Side-chain replacements in a nanobody against NADH dehydrogenase assembly factor 3

The target is NADH dehydrogenase [ubiquinone] 1 alpha subcomplex assembly factor 3 from Herpotrichiellaceae.

Target sequence: MDILASAGVEEPATSIDACTSDGFHLNNGVHTSGGKGVILVGGEAFLWQPWMPTTTGAAATDAASYPGNAASKTSGSGSGSGEHKGFTVFLDPRGMLNFPPSTLGLLSLLYPKPDLLLIGTGRKLWMLSRETRRYLSEELGIKVDVMDTPNAAAAYNLLVMERGVEEVGSILIPEGWRGR

Starting nanobody, numbered sequentially along the chain: QVQLVESGGGSVQAGGSLRLSCAASGKTSSVRSYGWFRQAPGKEREGVAALRVLTGRTYYADSVKGRFTVSLDNAKNTVYLQMNSLKPEDTALYYCAASVTYSRPLLEPEAFDYWGQGTQVTVSA

Folding the sequences together gives this model.
């Protein structure tokens, strides 16, 4: 699990300066790309690639790109297994986003858990599956509000200022996840 | 489209109490915040109290903290403003408002998309 925040005394909570088609610009200077999502909890930001194979019992994230250390688009490996993956693999036949609990493992490990989780589903609103909503609401006890990613990012920035970093979290999907 | 209808206004002596009600109808499931505003003659409309629906968090203008309480009955889609220890300077037309976004700080009129017609509160010395 990689931390995207910069070091410092009395740093402000990590927040979203911009949403791009394939990533985000964070207030600490980090720019993400490659269609990766972000999870914002505890005032920190984590890369979220739920389509990647999970490691032991938790949703895996790859190392974040730091200024001057971007690793996206360098692979040329030809392995091919990840080429068709992205958030579209989580659309179920009903057209709803279904995130199995294994993809949300970071949330299950938090203590305390946020009271409110803002979920940005890209350029437009997509509904979460009943199974995903039940897991978040009933198993984790987290109230969820789902909206398009630009609105979710703006709401996160506002609400973390109002409530503090322990009470509000966010999961954001880049705007262009369907448009690629 | 959310419709808001206020009630419970009236006249009261200083030190008294009133409870305002705001019945919300229409697409109330889209509402993320409710607010109470007031406007006295010759003054600008000002935020009094507000509530975030999902979290229940409340916000108050400094002039009413400790005296007013905003609450929501989700089952009835009704927002209340309990006003205690009323003062003559609380005399105003009171409006209920609803917002479907989180994009602006509460207690600012620009944060709200839908408005009621208001209910008069008069506090005599």
């Amino acid at each position: 699990m990689d931390i995207l925040a910069s070091a410092g005394v009395e740093e402000p909570a990590t927040s979203i300066d911009a949403c791009t088609s394939d990533g985000f610009h964070l207030n600490n200077g980090v720019h993400t790309s490659g269609g990766k999502g972000v999870i914002l909890v505890g005032g920190e930001a984590f890369l979220w690639q739920p389509w990647m194979p999970t490691t032991t019992g938790a949703a895996a994230t790859d190392a974040a790109s730091y200024p001057g250390n971007a690793a996206s688009k360098t692979s040329g490996s030809g392995s091919g297994s990840g080429e068709h993956k992205g958030f579209t693999v989580f659309l179920d036949p009903r057209g709803m986003l279904n995130f199995p609990p294994s993809t949300l493992g970071l949330l299950s490990l938090l203590y305390p858990k946020p009271d409110l989780l803002l979920i940005g589903t890209g350029r437009k609103l997509w509904m979460l599956s009943r199974e995903t909503r039940r897991y978040l609401s009933e198993e984790l006890g987290i109230k969820v509000d789902v909206m398009d990613t630009p609105n979710a990012a703006a709401a996160y920035n506002l609400l973390v200022m109002e409530r503090g970093v322990e009470e509000v979290g966010s999961i954001l999907i880049p705007e262009g996840w369907r448009g690629r | 489209q959310v419709q808001l209808v206020e009630s419970g206004g009236g006249s009261v002596q200083a030190g008294g109490s009133l409870r305002l009600s705001c019945a919300a109808s229409g697409k109330t499931s889209s509402v993320r915040s409710y607010g109470w505003f007031r406007q006295a003659p010759g003054k600008e409309r000002e935020g009094v109290a507000a509530l975030r629906v999902l979290t229940g968090r409340t916000y108050y203008a400094d002039s009413v903290k400790g005296r007013f309480t905003v609450s929501l009955d989700n089952a009835k889609n009704t927002v209340y403003l309990q006003m205690n220890s009323l003062k003559p300077e609380d005399t105003a037309l009171y409006y209920c408002a609803a917002s479907v976004t989180y994009s602006r700080p509460l207690l600012e009129p620009e944060a709200f998309d839908y408005w009621g017609q208001g209910t008069q509160v008069t506090v005599s010395a």

All structures, and whether each change helps or hurts binding, are computational predictions that no measurement has checked.

Trial 1. The replacements L54I and R57Y go into the binder's CDR2 together. L54 lies against target L116 and D145 and makes a backbone hydrogen bond to K143, while R57 rests on target R163. The pair scores far above the starting design and becomes the current lead. I54 touches target K143 and D145, Y57 stays on R163, and binder P105 now meets target L158. Relief of repulsion between two arginines is a likely contributor, although this trial cannot divide the credit.

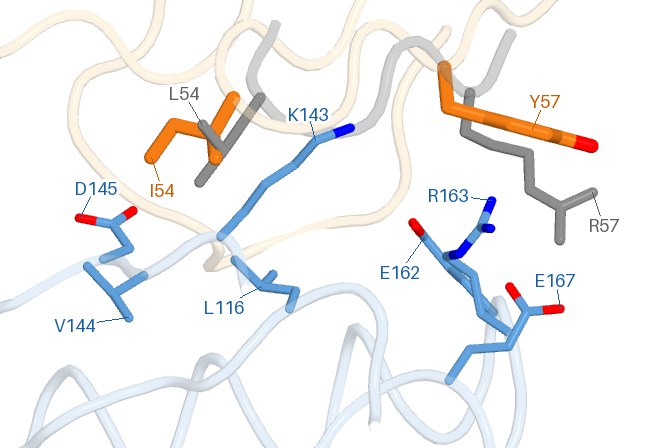
L54I and R57Y near target L116, K143, D145 and R163, with old side chains gray, new ones orange and target residues blue. Throughout, dashed lines are the polar contacts of just the one model drawn; the description keeps to bonds found in a majority of the models.

Trial 2. Y59R replaces a CDR2 tyrosine that leans on target E162 and hydrogen-bonds to it. The variant scores above the current lead and takes its place. R59 has no lasting contact, while binder Y57 gains one with target E162 and binder R52 leaves target L159. Positive charge in the neighborhood of E162 may help, but the contacts give no clear explanation.

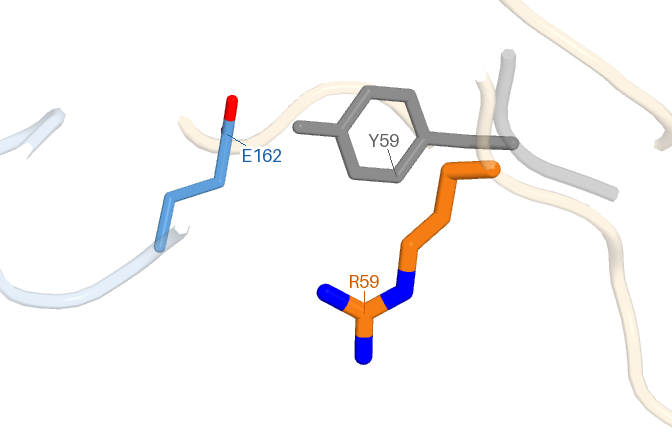
Y59R beside target E162.

Trial 3. In CDR2, T55Q lengthens a side chain that sits against target L116. It scores below the current lead, so threonine stays. Q55 still touches L116, leaving the drop unexplained by contacts; a flexible amide may simply suit this hydrophobic spot less well.

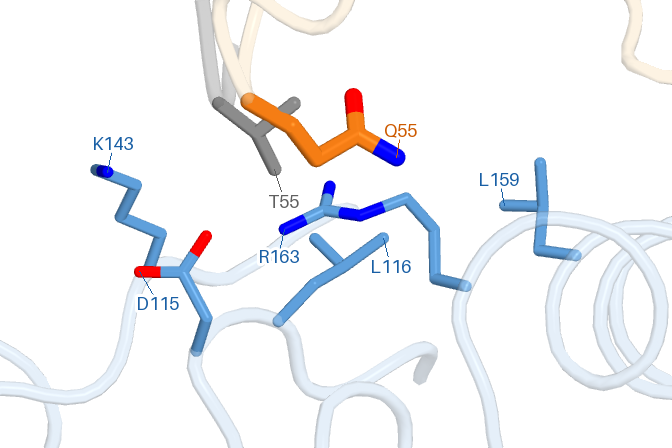
T55Q among target D115, L116, K143, L159 and R163.

Trial 4. L106I changes a CDR3 leucine that only grazes target E162. The result is about level with the current lead, and leucine is kept. I106 is just as peripheral, so moving the side chain's branch point probably matters little to the target.

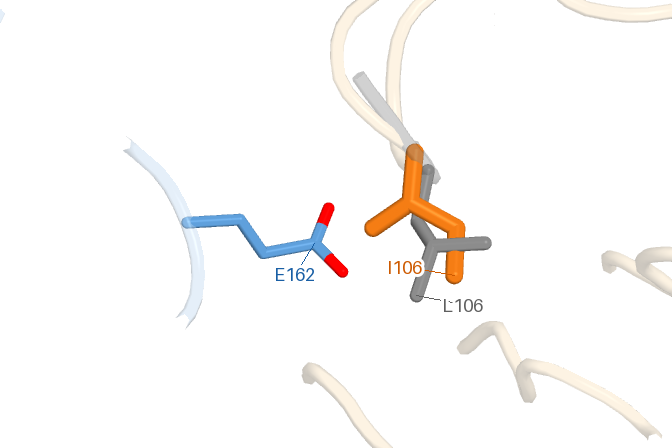
L106I near target E162.

Trial 5. Y57F removes the hydroxyl from the CDR2 ring lying on target E162 and R163. This scores about the same as the current lead, which retains tyrosine. F57 keeps both contacts, suggesting that the ring does the work and the hydroxyl is dispensable.

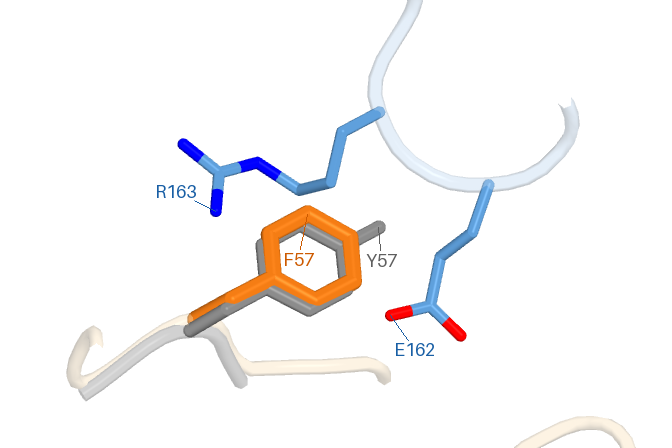
Y57F with target E162 and R163.

Trial 6. Y57R in CDR2 is combined with L106F in CDR3. Y57 covers target E162 and R163, and L106 brushes E162. The combination scores far below the current lead and is dropped. No reliable bound arrangement emerges, so new contacts cannot be assigned. Returning a positive charge to the vicinity of R163 may hurt, but the bulkier F106 could also contribute.

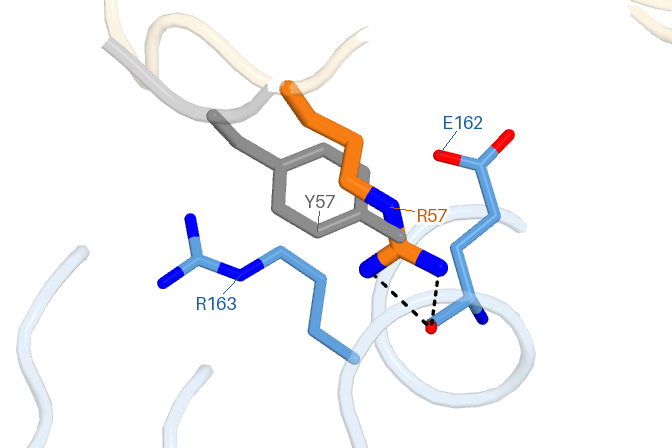
The Y57R replacement with target E162 and R163.

Trial 7. P105E puts glutamate in place of the CDR3 proline that rests on target L158. It scores far below the current lead, and proline remains. E105 finds no stable partner, and the interface shifts: binder R32 and I54 lose their packing against target D145, and binder T55 leaves target L116. Meanwhile, binder R52 settles against target L159 and E162, and I54 against L116. Proline probably supplies both a nonpolar contact and a loop shape that positions the rest of the binder.

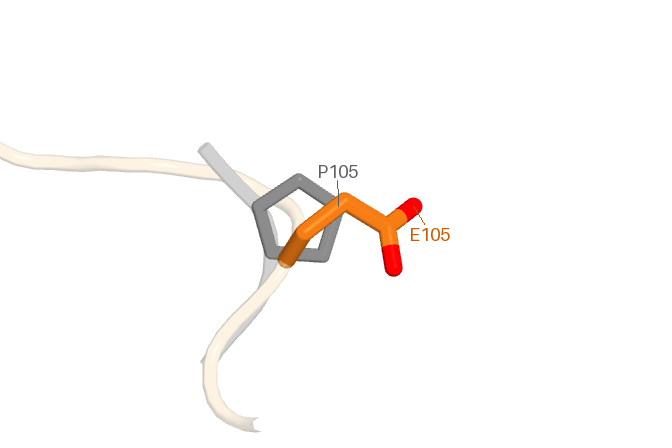
P105E, with the old binder laid onto the new pose and no target residue near enough to draw.

Trial 8. Y102I replaces the CDR3 tyrosine that hydrogen-bonds to target D145 and nestles against D145, M147, A155 and L159. Scoring far below the current lead, the variant is set aside. It cannot be placed on the target with confidence. Isoleucine is hydrophobic but shorter and without a hydroxyl, so it likely cannot span the nonpolar patch and engage the aspartate as tyrosine does.

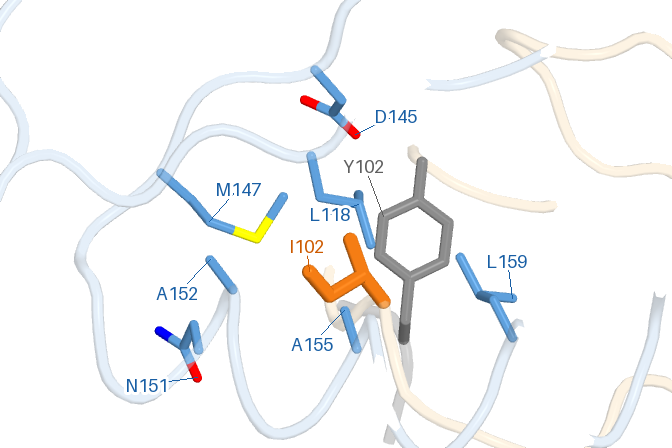
Y102I laid onto the earlier design's pose, near target L118, D145, M147, A155 and L159.

Trial 9. Y57Q exchanges the CDR2 ring on target E162 and R163 for an amide. The design scores below the current lead and is not kept. Q57 holds only the R163 contact, and binder R32 loses its packing against target D145. Since phenylalanine is tolerated here, a broad aromatic face seems to offer something that neutrality alone does not.

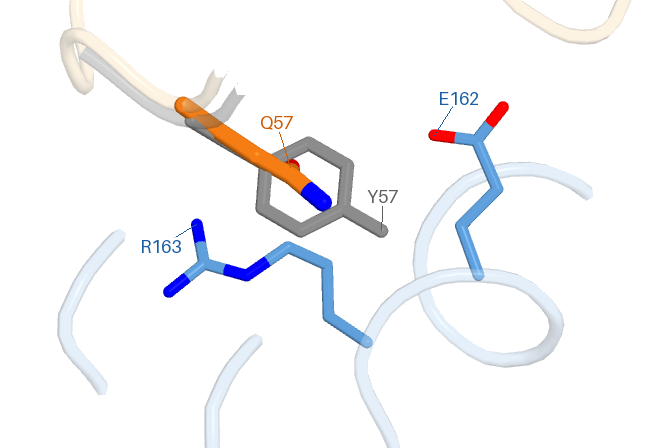
Y57Q beside target E162 and R163.

Trial 10. In CDR1, R32K replaces an arginine that lies along target D145 and forms a salt bridge with it. Lysine scores far below the current lead, so arginine stays. K32 preserves the salt bridge but loses the packing, and binder I54 picks up target L116. Charge alone appears insufficient, and arginine's flat guanidinium group may fit this strand more closely.

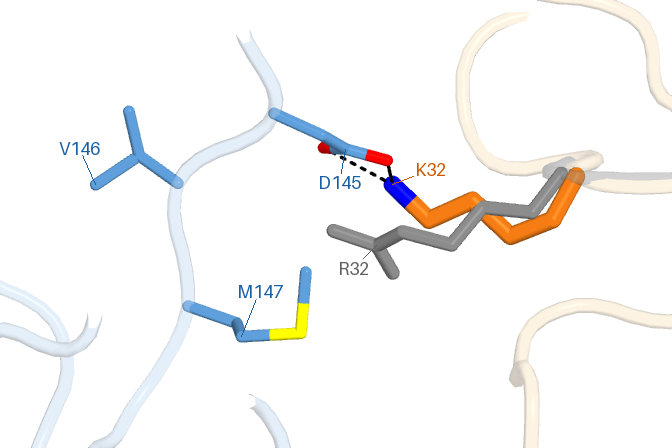
R32K with target D145, V146 and M147.

Trial 11. S103K changes a CDR3 serine in glancing contact with target L158. It scores above the current lead and is carried forward. K103 likewise only skims L158, so the contacts do not account for the gain.

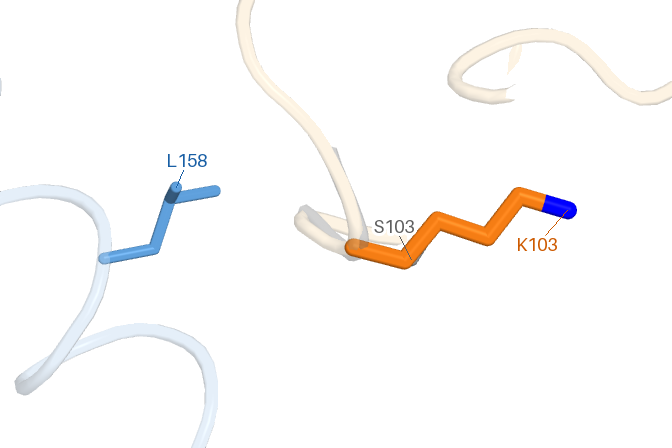
S103K near target L158.

Trial 12. I54S in CDR2 and Y102Q in CDR3 are made together. I54 touches target K143 and D145, while Y102 hydrogen-bonds to D145 and lies against it and target M147, A155 and L159. The pair scores far below the current lead, and neither is retained. There is no dependable model of the complex. Lost hydrophobic surface is a plausible cause; trial 8 makes position 102 a suspect, but I54S is not tested separately.

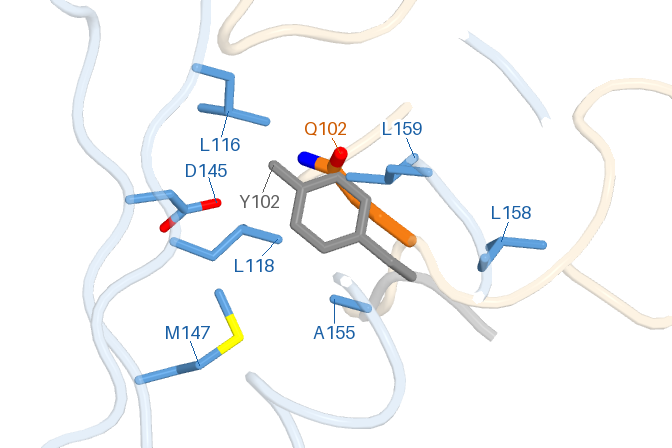
Y102Q laid onto the earlier design's pose, near target D145, M147, A155 and L159.

Trial 13. P105D substitutes aspartate for the CDR3 proline on target L158. This scores far below the current lead and is discarded. D105 makes no persistent contact, and binder R32, T55 and Y57 lose their packing against target D145, L116 and R163, respectively. Binder R52 and I54 gain the same contacts as in trial 7. The similar response to both acids supports a structural role for proline, although losing its ring cannot be separated from adding negative charge.

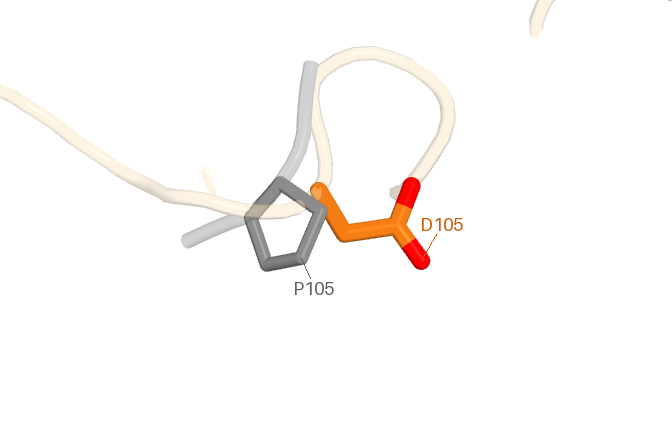
P105D, with the old binder laid onto the new pose and no target residue within drawing range.

Trial 14. R52K replaces the CDR2 arginine that forms a salt bridge with target E162. The variant scores far below the current lead, which keeps R52. Its placement on the target is uncertain. Because the charge is unchanged, arginine's longer reach or forked hydrogen-bonding group probably matters.

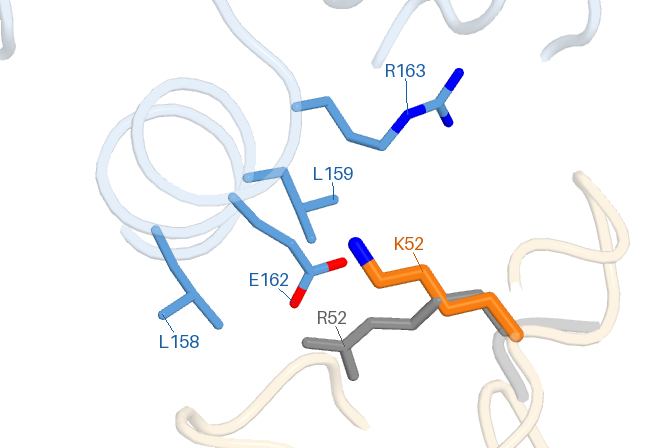
R52K laid onto the earlier design's pose, near target L158, L159, E162 and R163.

Trial 15. Y57R, this time alone, replaces the CDR2 tyrosine on target E162 and R163. It scores below the current lead and is not adopted. R57 forms salt bridges with target D115 and E167, but loses the E162 contact and sits against the positive R163. Repulsion and the missing ring apparently outweigh the new bridges.

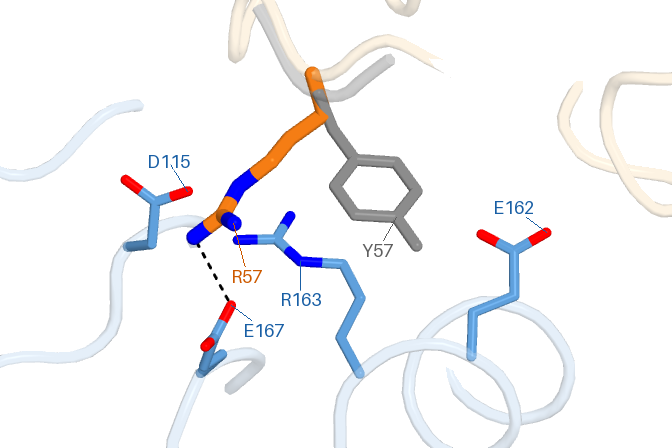
Y57R among target D115, E162, R163 and E167.

Trial 16. T55V in CDR2 accompanies R104F in CDR3. T55 rests on target L116, and R104 scarcely reaches target L158. Together they score below the current lead, and both are dropped. V55 touches target D115, L116 and K143, F104 lies on target L158 and E162, and binder R52 regains target L159. However, binder R32 and P105 lose their packing against D145 and L158, respectively. The new contacts may displace more useful ones, though neither replacement can be singled out.

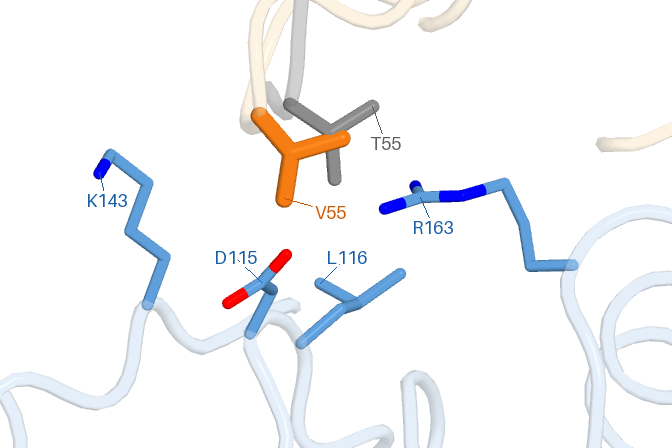
T55V among target D115, L116, K143 and R163.

Trial 17. R32F replaces the CDR1 arginine, which in the current lead lies against target D145, forms a salt bridge with it and hydrogen-bonds to the backbone of target V146. The result scores far below the current lead, and arginine is retained. No trustworthy binding geometry is found. Phenylalanine can make neither polar interaction, which likely explains the loss.

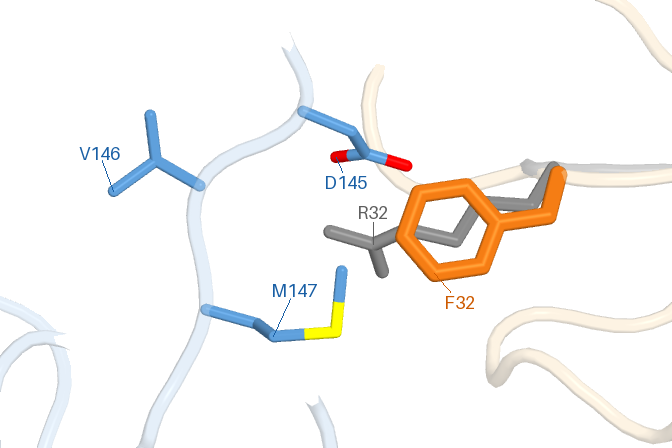
R32F laid onto the earlier design's pose, near target D145, V146 and M147.

The best design overall comes from trial 11 and carries L54I, R57Y, Y59R and S103K. It scores far above the starting nanobody, and its interface is predicted with confidence.

Final sequence: QVQLVESGGGSVQAGGSLRLSCAASGKTSSVRSYGWFRQAPGKEREGVAALRVITGYTRYADSVKGRFTVSLDNAKNTVYLQMNSLKPEDTALYYCAASVTYKRPLLEPEAFDYWGQGTQVTVSA

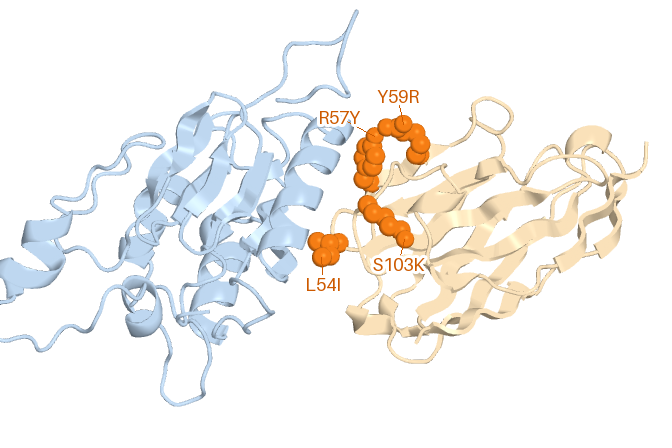
The final complex, with the target pale blue, the binder pale orange and side chains that differ from the start as orange spheres.

The predictions favor a binder that engages both the target strand around D145 and the helix spanning A155 to R163. Tyrosine at binder position 102 links them, hydrogen-bonding to D145 while covering M147, A155 and L159. Arginine is favored at binder position 32, facing target D145 and V146, and at position 52, facing target E162. Binder position 57 prefers an aromatic ring, tyrosine or phenylalanine, over target E162 and R163, and position 105 prefers proline against target L158.

Around this core, binder T55 suits target L116, and binder I54 fits against target K143 and D145, though its own contribution is not isolated. Binder R59 and K103 improve predicted binding with little direct contact. The predictions argue against lysine in place of R32 or R52, phenylalanine at 32, loss of the tyrosine at 102, acids at 105, glutamine at 55 or 57, and arginine at 57. Extra contacts and salt bridges do not reliably improve predicted binding when existing packing is lost along the way.